The target was a post-transcriptional regulator from Bacillales, possibly a single domain of that protein.

Target sequence: MPEHELMQCIEELCNSKAREFRMYGYENVTGEQVWACVSENYRRGWPRLNRLVNDIISLKANRFMNWLMLSVYKDDDDKNEKK

Starting nanobody, numbered sequentially along the chain: DVQLVESGGGVVQPGGSLRLSCVASGYTSSLSIIGWYRQAPGKEREKVAHILRLGFSTYADSAKGRFTISRDESKNTVYLQMNSLRPEDTAAYYCRASSLLTGRDYWGQGTLVTVSS

All structures and binding effects described here came from computation, and none was measured.

Round 1 introduced G55S into CDR2 of the starting nanobody, which was the first reference. The glycine only grazed target E11 and E32. Taken on its own, G55S appeared binding-neutral in the prediction and was not kept. The serine made backbone and side-chain hydrogen bonds to target E11, and binder F56 reached target C14. Binder L54 lost its backbone bond to E11, however, which may have offset these gains.

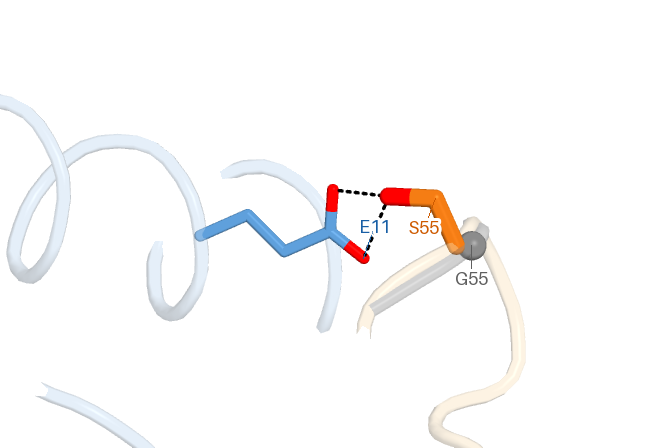
G55S beside target E11, with the old side chain in gray, the new one in orange and target residues in blue. Dashes in these pictures mark polar contacts in a single prediction; the text counts only contacts that most of the models share.

Round 2 combined S32W/H50I/L54Q. Binder S32 had hydrogen-bonded to target E3 and lain against E3 and M7, while H50 had hydrogen-bonded to target W35 and rested on W46. Binder L54 had touched target Q8 and bonded to E11 through its backbone. Modeling suggested that the combination loosened binding relative to the reference, and it was discarded. No reliable pose emerged. Removing two hydrogen-bonding side chains may have contributed, but the changes could not be judged separately.

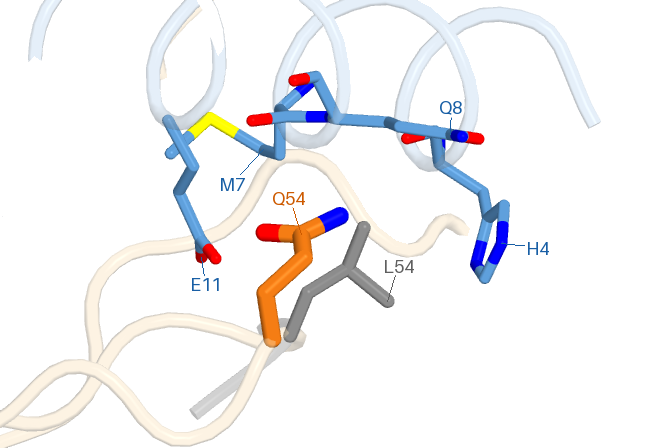
L54Q overlaid on the reference pose, near target H4, M7, Q8 and E11.

Round 3 tested S32K alone, replacing the CDR1 serine that contacted target E3 and M7. Predicted binding was reduced, and the serine stayed. The variant could not be placed on the target with confidence. Although lysine could in principle pair with E3, this position probably suits a short polar group better than a long or bulky one.

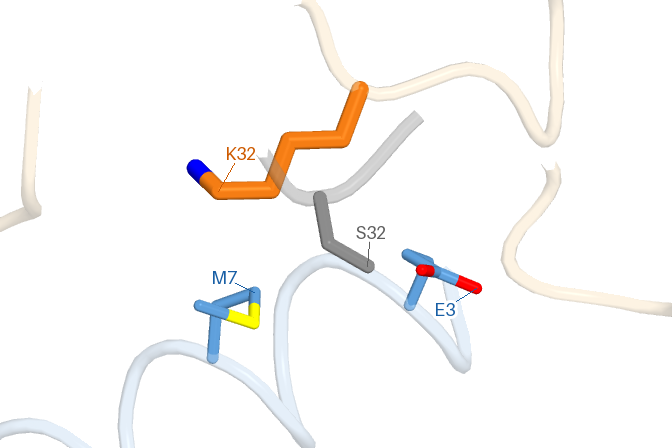
S32K overlaid on the reference pose, near target E3 and M7.

Round 4 made T102L in CDR3, where the threonine had only brushed target R48. By itself, the change appeared to leave predicted binding about the same, and it was not adopted. The leucine formed no stable contact with the target, so its added hydrophobic surface probably went unused.

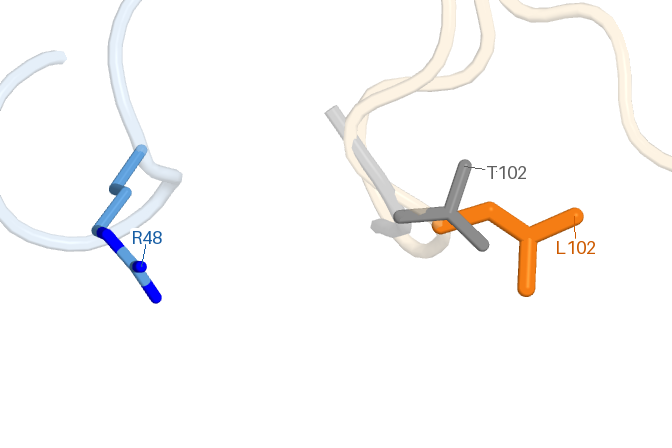
T102L and target R48.

Round 5 made L54A, shortening the CDR2 residue that lay against target Q8 and bonded to E11 through its backbone. The modeled complex suggested tighter binding, and the variant became the reference. The alanine kept the backbone bond and packed against target E11, while binder F56 gained a contact with target C14. A smaller side chain may have let the loop settle more closely against this helix.

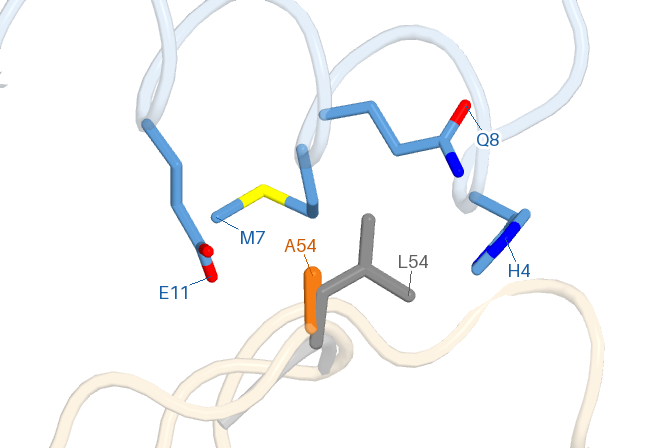
L54A among target H4, M7, Q8 and E11.

Round 6 introduced L101P in CDR3. The leucine had packed against target E3 and L6 and made a backbone hydrogen bond to E3. Predicted binding fell sharply, and the change was rejected. No dependable pose was obtained. Proline lacks a backbone NH and restricts loop geometry, so it probably compromised both the bond to E3 and the neighboring packing.

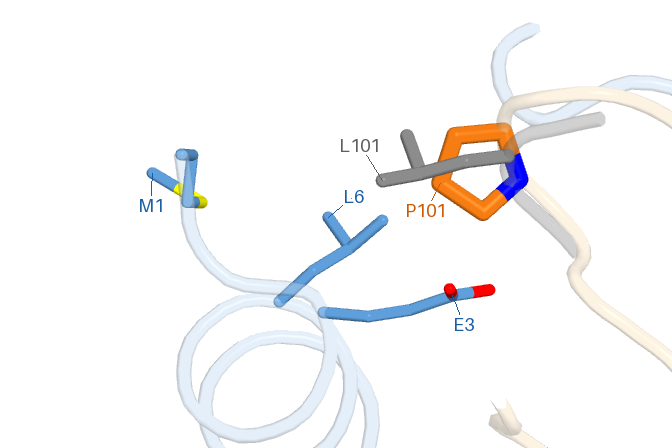
L101P with target M1, E3 and L6.

Round 7 tested F56H at a CDR2 phenylalanine that touched target E11, C14, G31, E32 and W35. In isolation, F56H was predicted to disfavor binding strongly, and it was dropped. The model gave no well-defined complex. Histidine is also aromatic, but it is smaller and more polar, and it probably could not reproduce the broad nonpolar contact of the phenyl ring.

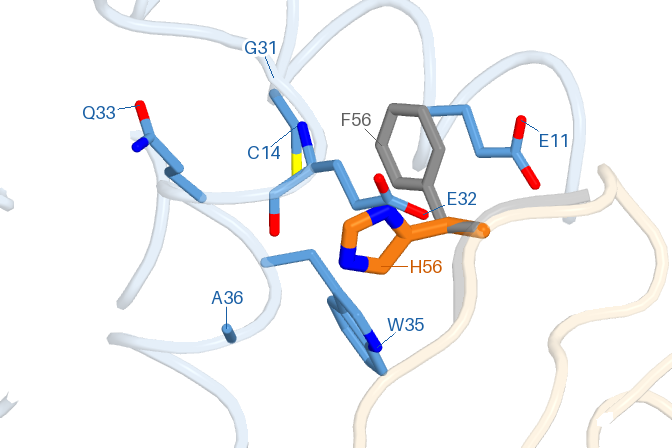
F56H overlaid on the reference pose, with nearby target residues including E11, C14, G31, E32 and W35.

Round 8 made S99R, replacing a CDR3 serine that hydrogen-bonded to target E3. Modeling indicated looser binding than for the reference, which therefore stood. The variant's placement was uncertain. As at binder position 32, a positive charge near E3 was not enough, perhaps because the long side chain did not fit where a short hydroxyl group had.

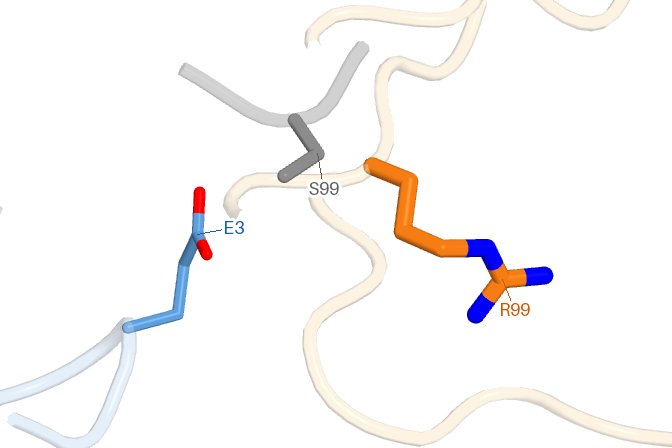
S99R overlaid on the reference pose, beside target E3.

Round 9 introduced R53I in CDR2, where the arginine had rested against target H4 and M7 without forming a salt bridge. Predicted binding improved greatly, and the variant became the reference. The isoleucine packed against target E3, H4 and M7, and binder A54 gained contacts with target M7 and Q8. Binder F56 lost target C14, and binder S57 lost its side-chain bond to target E32. A compact hydrophobic residue probably suited the surface around M7 better than a flexible one with an unpaired charge.

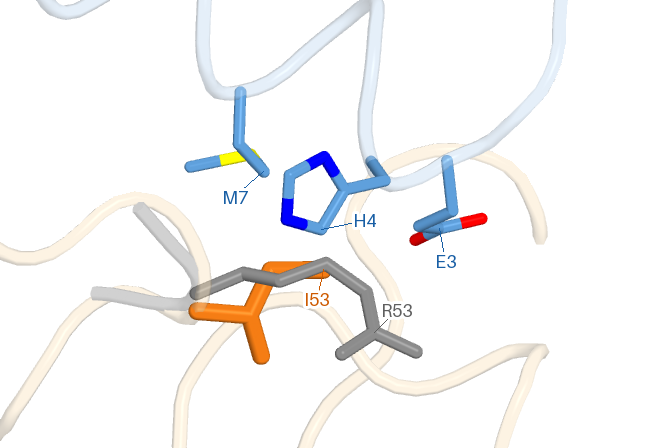
R53I with target E3, H4 and M7.

Round 10 combined L31R/F56S/S99N. Binder L31 had made only marginal contact with target E3, and S99 had hydrogen-bonded to it. Binder F56 had packed against target E11, G31, E32 and W35, with a backbone bond to E11. Taken together, the changes were predicted to disfavor binding strongly, and none was kept. No credible pose resulted. Loss of the phenyl ring was a plausible cause, given round 7, but the other two changes may also have contributed.

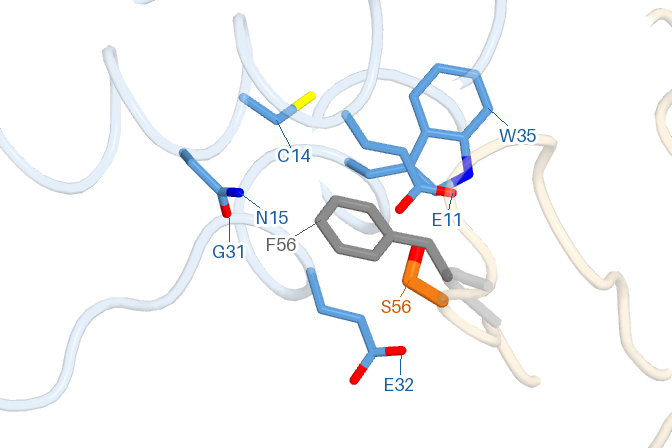
F56S overlaid on the reference pose, with target E11, C14, N15, G31, E32 and W35.

Round 11 tested S57D, at a CDR2 serine whose backbone hydrogen-bonded to target E32. The model suggested much looser binding than for the reference, and the change was discarded. The complex could not be positioned reliably. Aspartate would put a negative charge next to the E32 carboxylate, making repulsion a likely explanation.

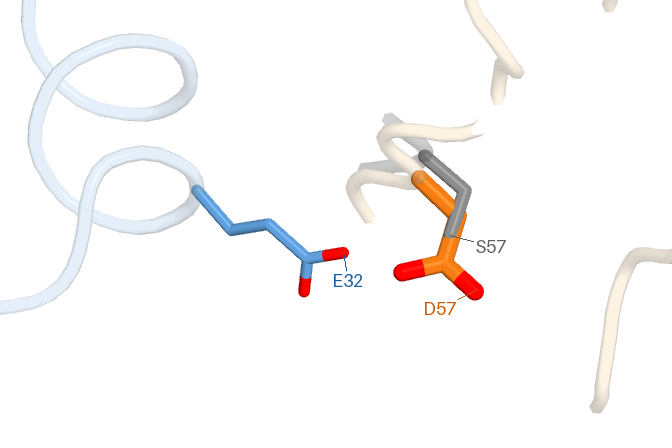
S57D beside target E32.

Round 12 replaced the same serine, with its backbone bond to target E32, by making S57V. Predicted binding was essentially unchanged, so the serine remained. The valine preserved the backbone bond, and binder F56 regained its contact with target C14. The hydroxyl thus seemed dispensable, supporting charge as the problem in round 11.

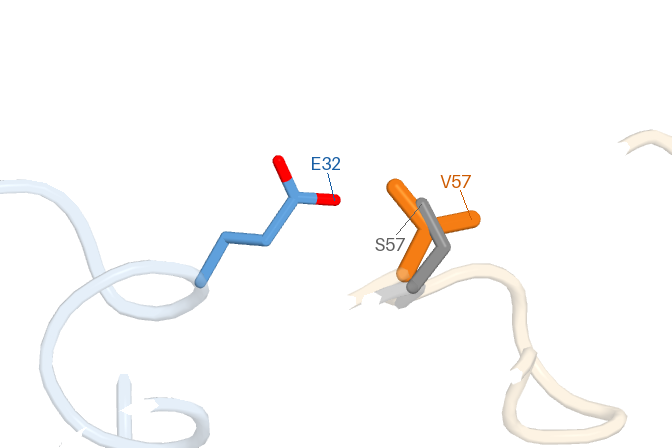
S57V beside target E32.

Round 13 made I33V in CDR1, where the isoleucine lay against target W46. Taken alone, the change appeared neutral for predicted binding and was not carried forward. The valine still touched W46, suggesting that either branched hydrophobic residue could supply this contact.

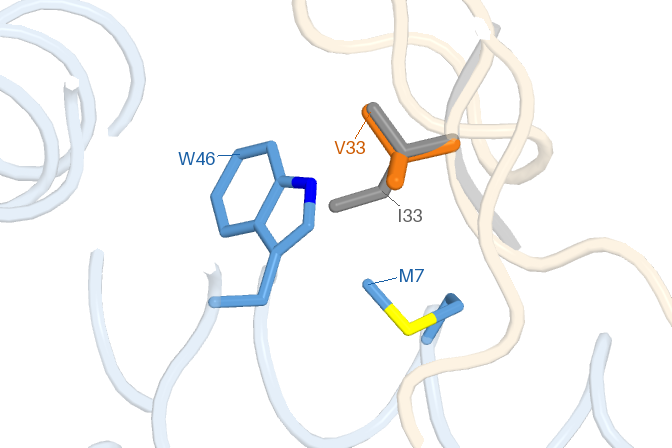
I33V with target M7 and W46.

Round 14 combined F56W/S57V/L100V. Binder F56 had contacted target E11, G31, E32 and W35, and S57 had made its backbone bond to E32. Binder L100 had packed against target M7 and W46, with a backbone bond to E3. Modeling suggested that the set greatly loosened binding, and the reference was retained. No trustworthy pose was found. Because S57V alone had been neutral, the likelier causes were the larger ring at position 56, the shorter side chain at position 100, or both.

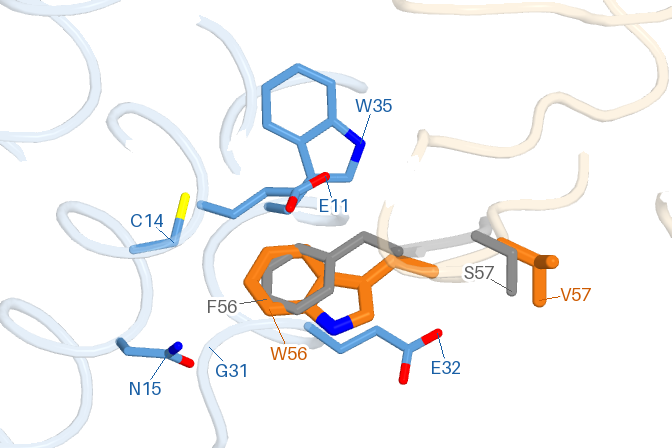
F56W and S57V with target E11, C14, N15, G31, E32 and W35.

Round 15 tested L52I, at a CDR2 leucine that touched target M7, E11 and W35. Predicted binding was reduced, and the leucine stayed. The isoleucine kept the contacts with M7 and W35 but lost E11. Since the two residues are isomers, the difference probably lay in shape, with branching closer to the backbone fitting less well.

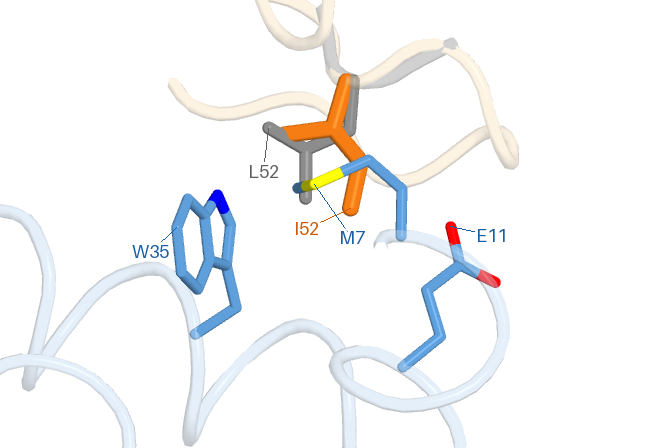
L52I among target M7, E11 and W35.

Round 16 combined S98D/T102L/G103E in CDR3. Binder S98 had hydrogen-bonded to target W46, whereas T102 and G103 had no persistent target contacts. Together, the changes appeared to favor binding in the model, and all three entered the reference. Binder D98 kept the bond to W46 and also packed against it, E103 formed a salt bridge with target R48, and L102 made no lasting contact. Binder K47 and R96 gained hydrogen bonds to the backbones of target Y42 and R44, respectively. The acidic residues may have complemented this arginine-rich target loop. T102L had been neutral in round 4, but neither acidic change was tested alone.

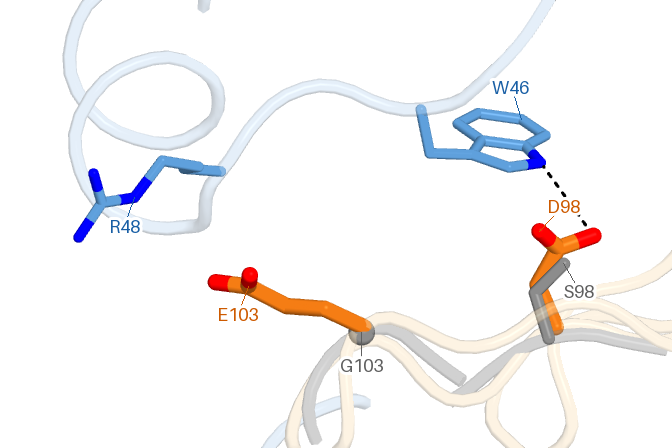
S98D and G103E with target W46 and R48.

Round 17 made T58A in CDR2, where the threonine rested against target A36. The modeled complex suggested tighter binding than for the reference, and the change was kept. The alanine still touched A36, binder H50 gained packing against target W35, and binder S57 recovered its side-chain bond to target E32. The D98 hydrogen bond and the E103 salt bridge from round 16 both disappeared. The smaller residue may have allowed a closer fit to this helix, although the mixed contact changes did not fully explain the gain.

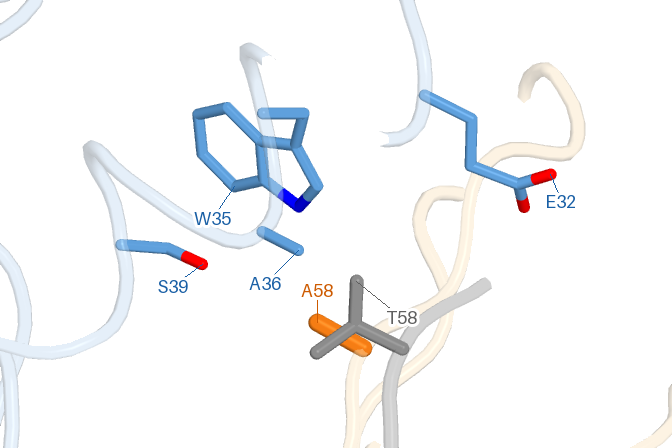
T58A with target E32, W35, A36 and S39.

The best design overall was the round 17 variant, carrying R53I/L54A/T58A/S98D/T102L/G103E. It was predicted to bind far better than the starting nanobody, and its interface was modeled with confidence.

Final sequence: DVQLVESGGGVVQPGGSLRLSCVASGYTSSLSIIGWYRQAPGKEREKVAHILIAGFSAYADSAKGRFTISRDESKNTVYLQMNSLRPEDTAAYYCRADSLLLERDYWGQGTLVTVSS

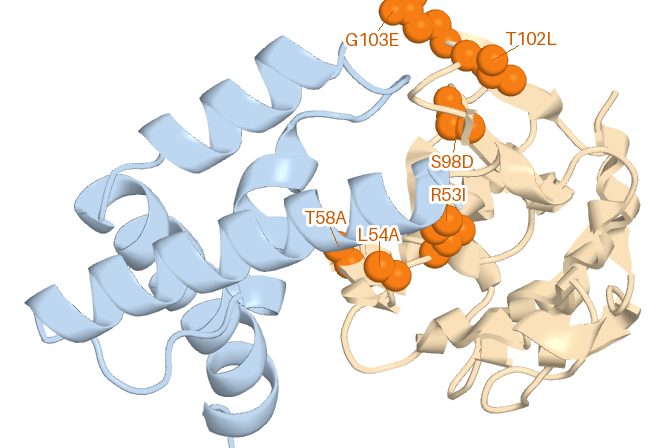
The whole final complex, with the target in pale blue, the binder in pale orange and side chains that differ from the start as orange spheres.

Overall, the predictions favored close nonpolar packing by CDR2 against the target helices bearing M7, E11 and W35. This meant leucine at binder position 52, isoleucine at 53, phenylalanine at 56 and small alanines at 54 and 58. Target E3 was held by the short hydroxyl side chains of binder S32 and S99 and by the backbones of L100 and L101, whose side chains covered target M7 and L6. Around target W35 and W46, the models placed binder H50 and a branched hydrophobic residue at 33, while framework D61 paired with target K74. Acidic residues at binder 98 and 103 were favored only as part of a group, and the salt bridge to target R48 did not persist. Binder positions 55 and 102 tolerated the changes tried, as did 57 with valine. The predictions argued against long basic side chains at binder 32 and 99, a negative charge at 57, proline at 101, isoleucine at 52 and replacement of the phenyl ring at 56.